# Fitting a minibinder to a Streptomyces peptidoglycan-binding protein

The starting design is a helical minibinder of 88 residues that lays its second helix against a helix and neighbouring loops of its target. That target is a peptidoglycan-binding domain-containing protein from Streptomyces, and the sequence here may be just one domain of it.

Target: FGPATRTATAAFQRSHGLAADGIIGPKTWNKLVNGTKTTTTAPSAPTTPAPGNGRLTERQALAQLAAAGIKAPVGRTSLAGVRARTIQGVIALKKASRDCTIVITGGTESGHSTRGNHSHANGYKLDLRTRDEGQCLTHWIKTTQRKGAPRGTDARWHGSLNGVSAEYVYEVPRSGGVHWDITFI

Starting design: MEELKELAKILEELVKVPKDVPAKIRSKIMNLVASILLAIEDLEEGKISEEEFKKIFNEKLDKLISIISKYINDPEIIEVLKKISKYR

The two are predicted to dock like this:
């Protein structure tokens, strides 16, 4: 199964009060067989809500994105522990860009820099696709946001959307694909 | 340069696709328009050749014609598409 399948399984587990490891265990299997749409287990649709700009569960983040027309992230991307403002920010971006397709390619998973307070692991950053389905967003950022000084050799833009500050870096990695590295504060 | 600036202005008219078109189709049209606009920028910056630009432009325009023909009957949008097609 692909990364999207594991993400959906993890979201199911969290919505039903199970360990969110992405693996179907006996308790997860029992809920699937018993009709997971019943309300007998539905009091856990939300886990503990994130306070203020607190961390969201993967399920909470996915639900907010889906309501705004943003698909689940691609690849091995995690949204577990992403900040509420980060999700608010990307939803505002979807709206402000007049429904450009947004493809999330990076979130809270391991393997990103942990330096500084506003890191991927700390839930402040999302990576978004620049090319193909992301060209609408790329054009919108470049034509509407304020271009600032680069981050190293990577071009950078800044803006504010519904009270969420956004820093957009057009990141050209040494290996892998070009992406938007966006910090929402 | 002046010709590309005019093309870019005409392309921006396509972002006004009617709201009664499904959102998925509107997003595809907007993404095709953005692809051409980004290619114009790349050509102006010397990042791609005129030959590379023409290939991108013709490919994206063919897709625009196909999608718009299937989903849009608005004569203003069709007229804009005809104007864009003169730049082949």
């Amino acid at each position: 199964f692909g990364p999207a399948t594991r993400t959906a399984t993890a979201a199911f587990q969290r919505s039903h009060g199970l360990a969110a490891d992405g693996i179907i265990g006996p308790k997860t299997w029992n809920k699937l067989v018993n009709g997971t749409k019943t309300t007998t287990t539905a009091p856990s649709a939300p886990t503990t809500p994130a306070p203020g700009n607190g961390r969201l569960t993967e399920r909470q983040a996915l639900a907010q994105l889906a309501a705004a027309g943003i698909k689940a992230p691609v690849g091995r991307t995690s949204l577990a522990g992403v900040r509420a403002r980060t999700i608010q920010g990307v939803i505002a971006l979807k709206k402000a860009s007049r429904d450009c397709t947004i493809v999330i390619t990076g979130g809270t998973e391991s393997g990103h820099s942990t330096r500084g307070n506003h890191s991927h692991a700390n839930g402040y950053k999302l990576d978004l696709r620049t090319r193909d389905e992301g060209q609408c967003l790329t054009h919108w950022i470049k034509t509407t946001q304020r271009k600032g000084a680069p981050r190293g050799t990577d071009a950078r833009w800044h803006g504010s959307l519904n009270g969420v500050s956004a820093e957009y870096v057009y990141e050209v990695p040494r290996s892998g694909g070009v992406h938007w590295d966006i910090t929402f504060i | 340069m002046e010709e590309l600036k005019e093309l870019a202005k005409i392309l921006e008219e396509l972002v006004k696709v009617p709201k009664d078109v499904p959102a998925k189709i509107r997003s595809k049209i907007m993404n095709l328009v953005a692809s051409i606009l980004l290619a114009i920028e790349d050509l102006e910056e010397g990042k791609i050749s005129e030959e590379e630009f023409k290939k991108i432009f013709n490919e994206k325009l063919d897709k625009l014609i196909s999608i718009i023909s299937k989903y849009i009957n608005d004569p203003e949008i069709i007229e804009v598409l005809k104007k864009i097609s003169k730049y082949r």

Every structure and binding effect described here is predicted by computation, not measured.

Near the beginning of binder helix 2, Arg26 forms a salt bridge with target Asp99, and Ser27 hydrogen-bonds to that residue's backbone. In the middle, the binder's Met30, Ala34, Leu37 and Leu38 cover a surface made of the target's Arg98, Gln135, Cys136, Thr138 and His139. Binder Asn31 and Ser35 add hydrogen bonds, and binder Glu41 pairs with target Lys142 at the far end. From helix 1, Val15 makes a backbone hydrogen bond to target Arg98.

Each mutant is made by changing the current lead, the best binder so far, which at first is the starting design.

## The polar contacts of helix 2

Glu41→Gly removes the side chain that pairs with target Lys142. This mutant's predicted binding is far weaker than that of the current lead, so glutamate stays. Gly41 makes no lasting contact with the target. Losing a negative charge near the lysine may matter, and glycine's flexibility may also loosen the helix.

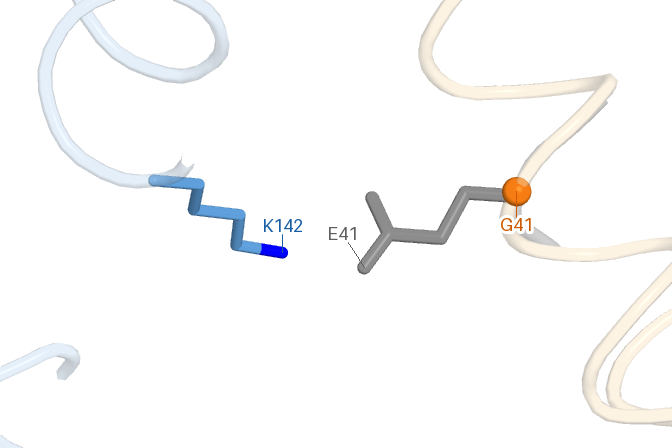
Glu41→Gly beside target Lys142, with the old side chain in gray, the new residue in orange and the target in blue. In every panel, a dashed line is a polar contact in that particular model; the discussion ignores those that don't recur across predictions.

Ser27→Gln lengthens the residue that hydrogen-bonds to the backbone of target Asp99. In the prediction, the mutant outperforms the current lead and takes its place. Gln27 keeps the backbone bond, adds one to the Asp99 side chain and rests against that residue. The binder shifts, bringing its Asn31 and Ala34 against target Gln135, while its Ser35 loses a hydrogen bond there. Glutamine's longer reach probably lets it engage the target loop more fully.

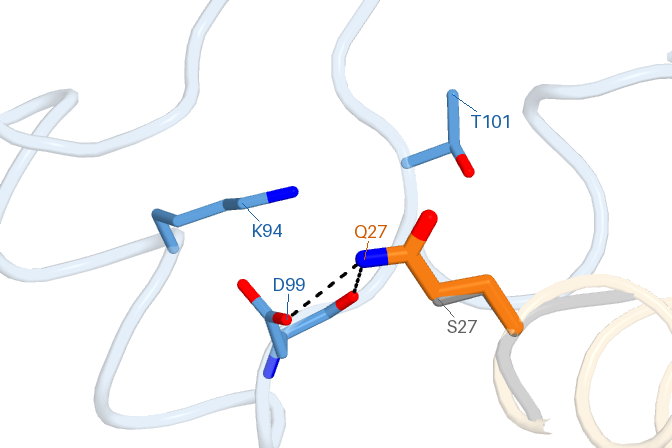
Ser27→Gln with target Lys94, Asp99 and Thr101.

Asn31→Met replaces an amide that hydrogen-bonds to the backbone of target Asp132, Gln135 and Cys136 and also lies against target Glu133. When you make this change, expected affinity falls sharply, and the mutant is dropped. It has no reliable placement on the target. Methionine cannot reproduce the amide's hydrogen bonding, so it probably leaves those backbone groups without a partner.

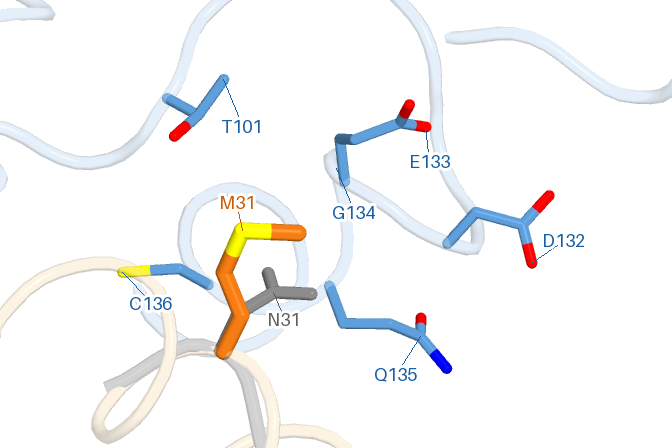
Asn31→Met with target Thr101 and the stretch from Asp132 to Cys136.

## Helix 1, its loop and the rim of the interface

Lys16→Ile puts a branched, nonpolar side chain where the lysine leans on target Ile24. Modelled binding is much weaker than the current lead's, and this mutant is set aside. No bound arrangement emerges with confidence, so there are no new contacts to explain the loss.

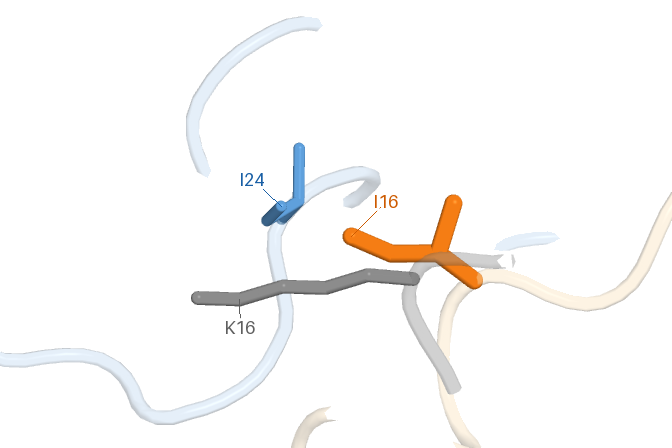
Lys16→Ile beside target Ile24.

The next mutant combines Glu12→Phe, Lys16→Ile and Val17→Asn. Of the old residues, only Lys16 touches the target steadily, at Ile24. The set is predicted to outperform the current lead, and all three changes are carried forward.

Phe12 now lies against target Cys136 and Ile16 against target Arg98, while Asn17 has no regular partner. As the binder shifts, its Glu13 gains a salt bridge to target Arg98, its Met30 moves from Arg98 to target Cys100, and its Glu41 loses the bridge to target Lys142. Helix 1 seems to become a second binding surface. No single change can take the credit, but Lys16→Ile shows that a change unfavorable alone can belong to a favorable set.

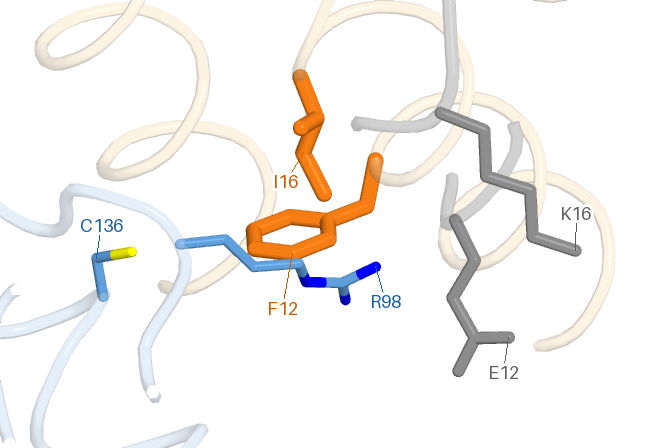
Glu12→Phe and Lys16→Ile with target Arg98 and Cys136.

Glu41→Ser alters a residue that now has no persistent target contact. With serine in place, computed affinity drops steeply, so glutamate is kept. The mutant cannot be placed with confidence. A lost salt bridge cannot explain this, since the current lead already lacks it. Glutamate may instead help by stabilizing the helix or through longer-range attraction.

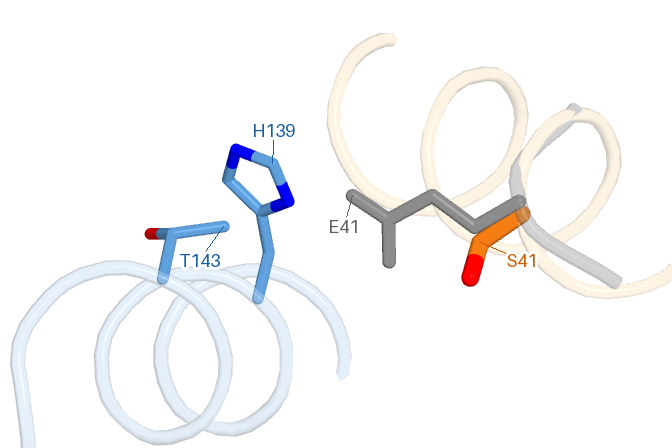
Glu41→Ser with target His139 and Thr143.

Pro18→Leu falls in the loop after helix 1, where proline makes no sustained contact with the target. Predicted binding is stronger than that of the current lead, and the mutant succeeds it. Leu18 has no steady partner either, although the binder shifts. The contacts do not explain the gain; perhaps releasing proline's backbone constraint lets the helices settle better.

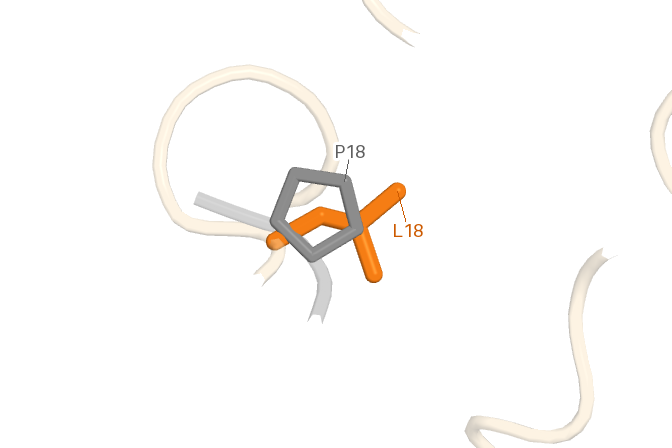
Pro18→Leu, with no target residue near enough to be drawn.

Glu13→Arg reverses the charge of the residue paired with target Arg98. The mutant underperforms the current lead in the calculation and is not kept. Arg13 finds no stable contact, and the binder moves. The likely cost is trading an attractive pair for two positive charges.

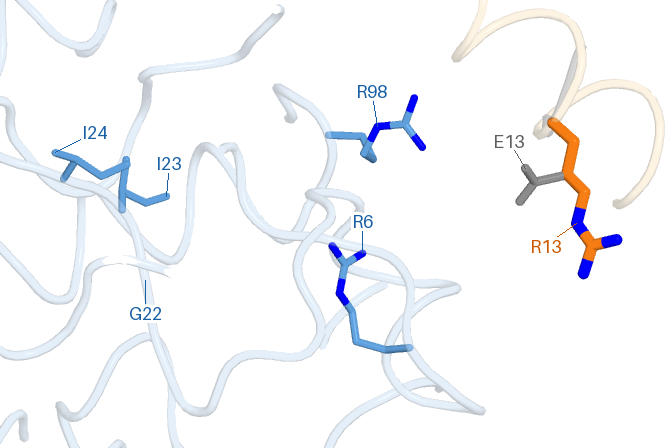
Glu13→Arg with target Arg6, Gly22, Ile23, Ile24 and Arg98.

## Along the face of helix 2

Ala34→Val enlarges a residue nestled against target Gln135, Cys136 and His139. When you put valine here, predicted affinity falls a long way, so alanine remains. The mutant has no dependable bound position. The space probably fits little more than a methyl group, and valine is also less suited to a helix.

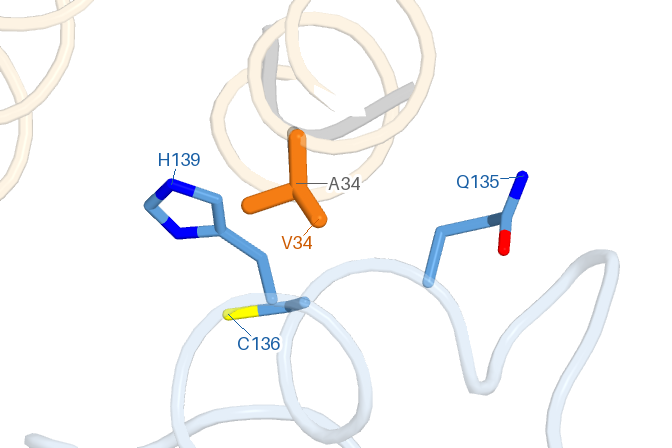
Ala34→Val with target Gln135, Cys136 and His139.

Met30→Phe puts an aromatic ring where methionine rests on target Cys100 and Cys136. Computed binding is far weaker than the current lead's, and the change is discarded. How this mutant would sit is uncertain. Both residues are hydrophobic, which points to shape: methionine can bend to follow a surface that a rigid ring may not fit.

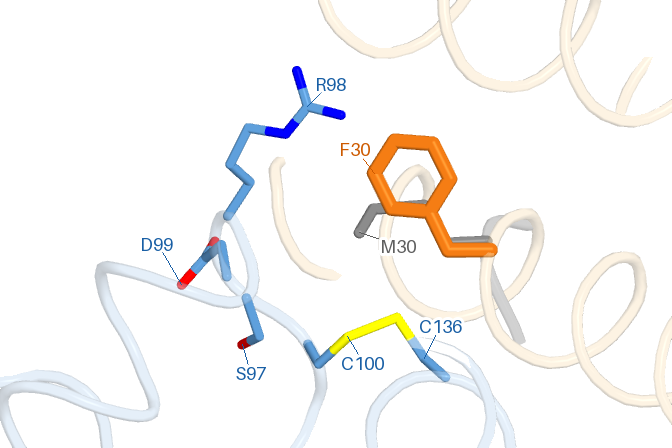
Met30→Phe with target Ser97, Arg98, Asp99, Cys100 and Cys136.

Glu6→His, Ala23→His and Arg26→Ile come together. In the current lead, Glu6 has no regular target contact, Ala23 grazes target Asp99, and Arg26 forms a salt bridge with it. This set is predicted to fall far short of the current lead, and none of it is retained.

The binder docks differently, with His23 hydrogen-bonding to target His139 and lying against both it and target Thr143. Ile26 also meets His139, while His6 remains unengaged. Losing the Asp99 bridge may release the original arrangement, but the effects of the three changes cannot be separated.

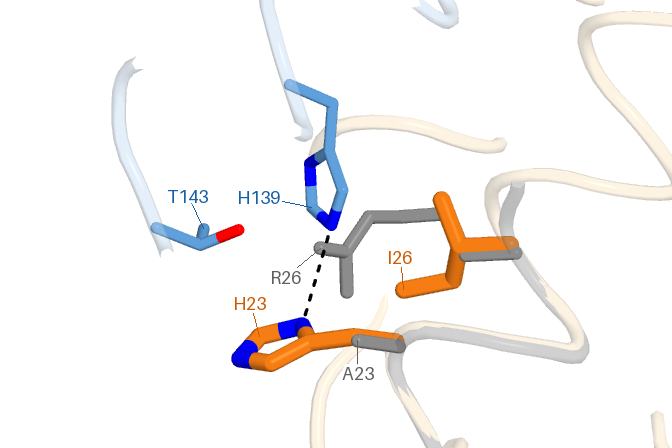
Ala23→His and Arg26→Ile with target His139 and Thr143.

Gln27→Arg brings a positive charge to the position that hydrogen-bonds to both the backbone and side chain of target Asp99. With this change, expected affinity holds about level, and the current lead keeps glutamine. In a shifted pose, Arg27 forms a salt bridge with Asp99 and lies against it and target Thr101, but also approaches target Lys94. The new attraction may be offset by that like charge and the lost hydrogen bonds.

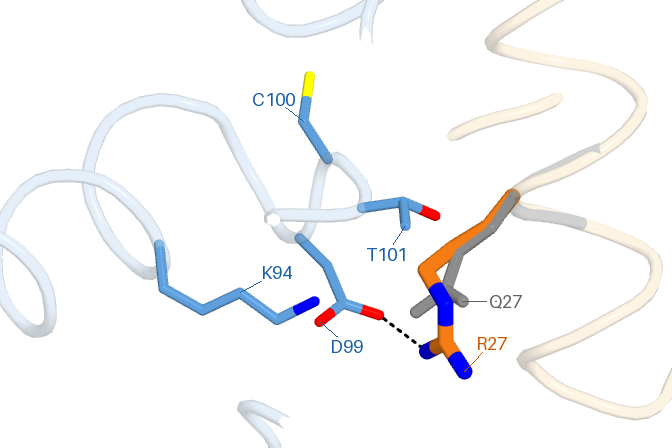
Gln27→Arg with target Lys94, Asp99, Cys100 and Thr101.

Leu37→Lys places a charge where leucine covers target His139. This mutant's modelled binding is much weaker than that of the current lead, so leucine stays. No trustworthy pose is found. The histidine ring probably favors a nonpolar neighbour, and partly burying lysine's charge would be costly.

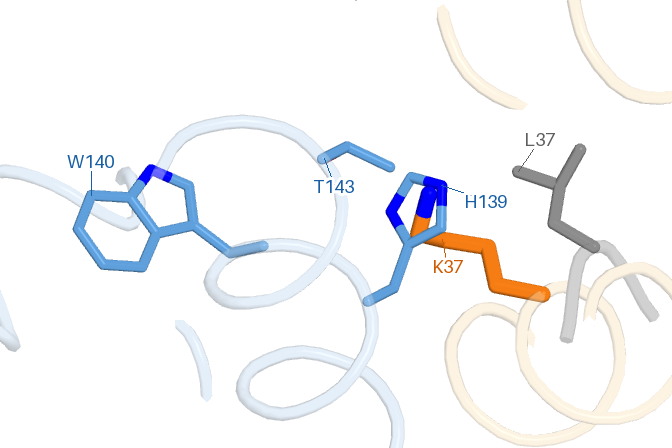
Leu37→Lys with target His139, Trp140 and Thr143.

Glu41→Tyr replaces a glutamate that now only brushes target Lys142. The prediction puts the mutant far behind the current lead, and it is dropped. Its position on the target is unresolved. Glycine, serine and tyrosine differ widely in size, but all lack the negative charge and favor helices less than glutamate does. Either property could account for their shared outcome.

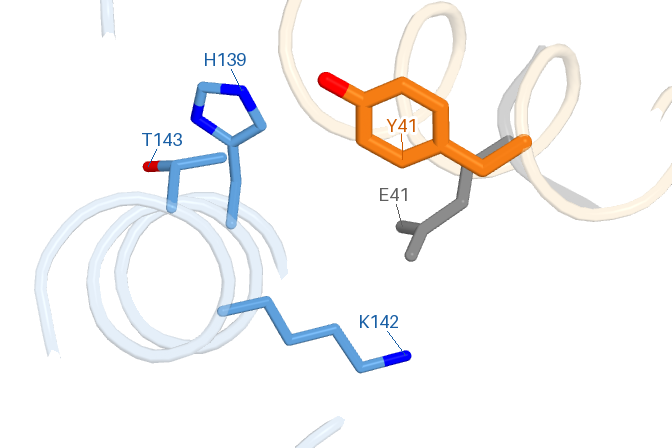
Glu41→Tyr with target His139, Lys142 and Thr143.

## The contacts of helices 4 and 1

Glu76→Leu changes a helix 4 residue that rests against target Phe1. When you introduce leucine, computed affinity is about the same, and the current lead stands. The binder shifts, and Leu76 only skims the target's Phe12. This peripheral contact seems to depend little on which of the two side chains is present.

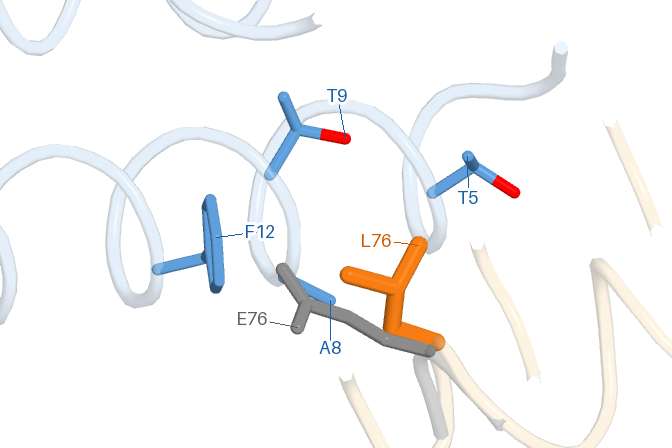
Glu76→Leu with target Thr5, Ala8, Thr9 and Phe12.

Glu13→Lys swaps the acid paired with target Arg98 for an amine. Predicted binding is far weaker than the current lead's, so glutamate is retained. Lys13 has no lasting partner. The shifted binder gains backbone hydrogen bonds from Ile16 and Leu18 to target Arg98, and its Phe12 reaches target His139. However, its Gln27 loses the bond to the target Asp99 side chain, and its Ala34 leaves target Cys136. Together with the arginine mutant, this suggests that position 13 needs its negative charge.

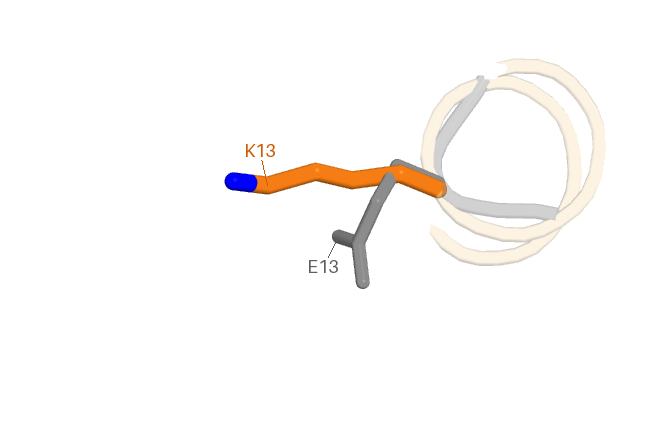
Glu13→Lys, with no target residue close enough to appear.

Ile16→Met puts a longer, unbranched side chain where isoleucine lies against target Arg98. The mutant is computed to underperform the current lead and is not adopted. Met16 touches target Arg98 and Trp140, both it and binder Leu18 make backbone hydrogen bonds to Arg98, and binder Phe12 reaches target His139. Yet the shift breaks binder Glu13's salt bridge, costs binder Gln27 its bond to the target backbone, and brings binder Arg26 near the like charge of target Arg98. These polar costs probably outweigh the added contacts.

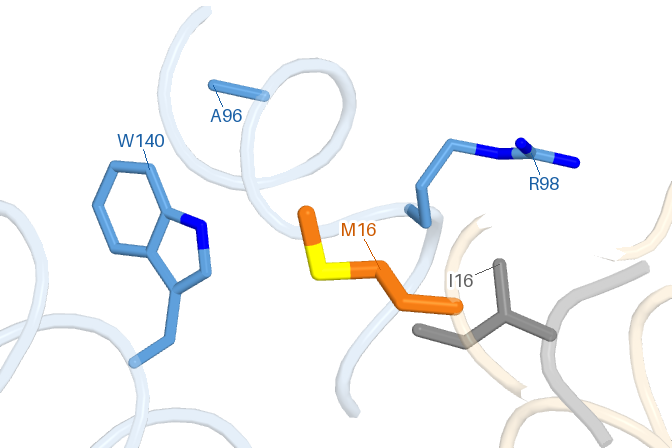
Ile16→Met with target Ala96, Arg98 and Trp140.

## The interface as a whole

The best design carries Glu12→Phe, Lys16→Ile, Val17→Asn, Pro18→Leu and Ser27→Gln. It is predicted to bind far better than the starting design, and its interface is modelled with confidence.

Final design: MEELKELAKILFELVINLKDVPAKIRQKIMNLVASILLAIEDLEEGKISEEEFKKIFNEKLDKLISIISKYINDPEIIEVLKKISKYR

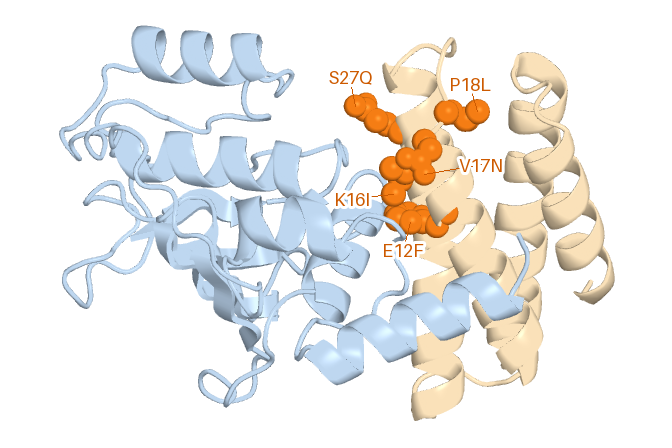
The final complex, with the target in pale blue, the binder in pale orange and the side chains that differ from the start as orange spheres.

At the centre of this site, the predictions favor a closely fitted nonpolar face. On the binder, that means flexible Met30 against target Cys100 and Cys136, small Ala34 against the target helix, and Leu37 over target His139. Binder Leu38 extends this face but is untested. Among these residues, Asn31 supplies an amide for the target's backbone. Avoid a rigid ring at binder position 30, a nonpolar replacement at 31, extra bulk at 34 and a positive charge at 37.

Around the centre, the predictions favor complementary polar groups. Target Arg98 calls for an acid at binder position 13 and disfavors a base there. Target Asp99 pairs with binder Arg26 and prefers a long hydrogen-bond donor at 27, where glutamine and arginine fare similarly. The binder's Phe12 and Ile16 add nonpolar contacts, though they are supported only as a set with Asn17, and methionine serves less well at 16. Residues with little direct contact matter too: the predictions prefer leucine to proline at binder position 18, and glutamate to every replacement tried at 41.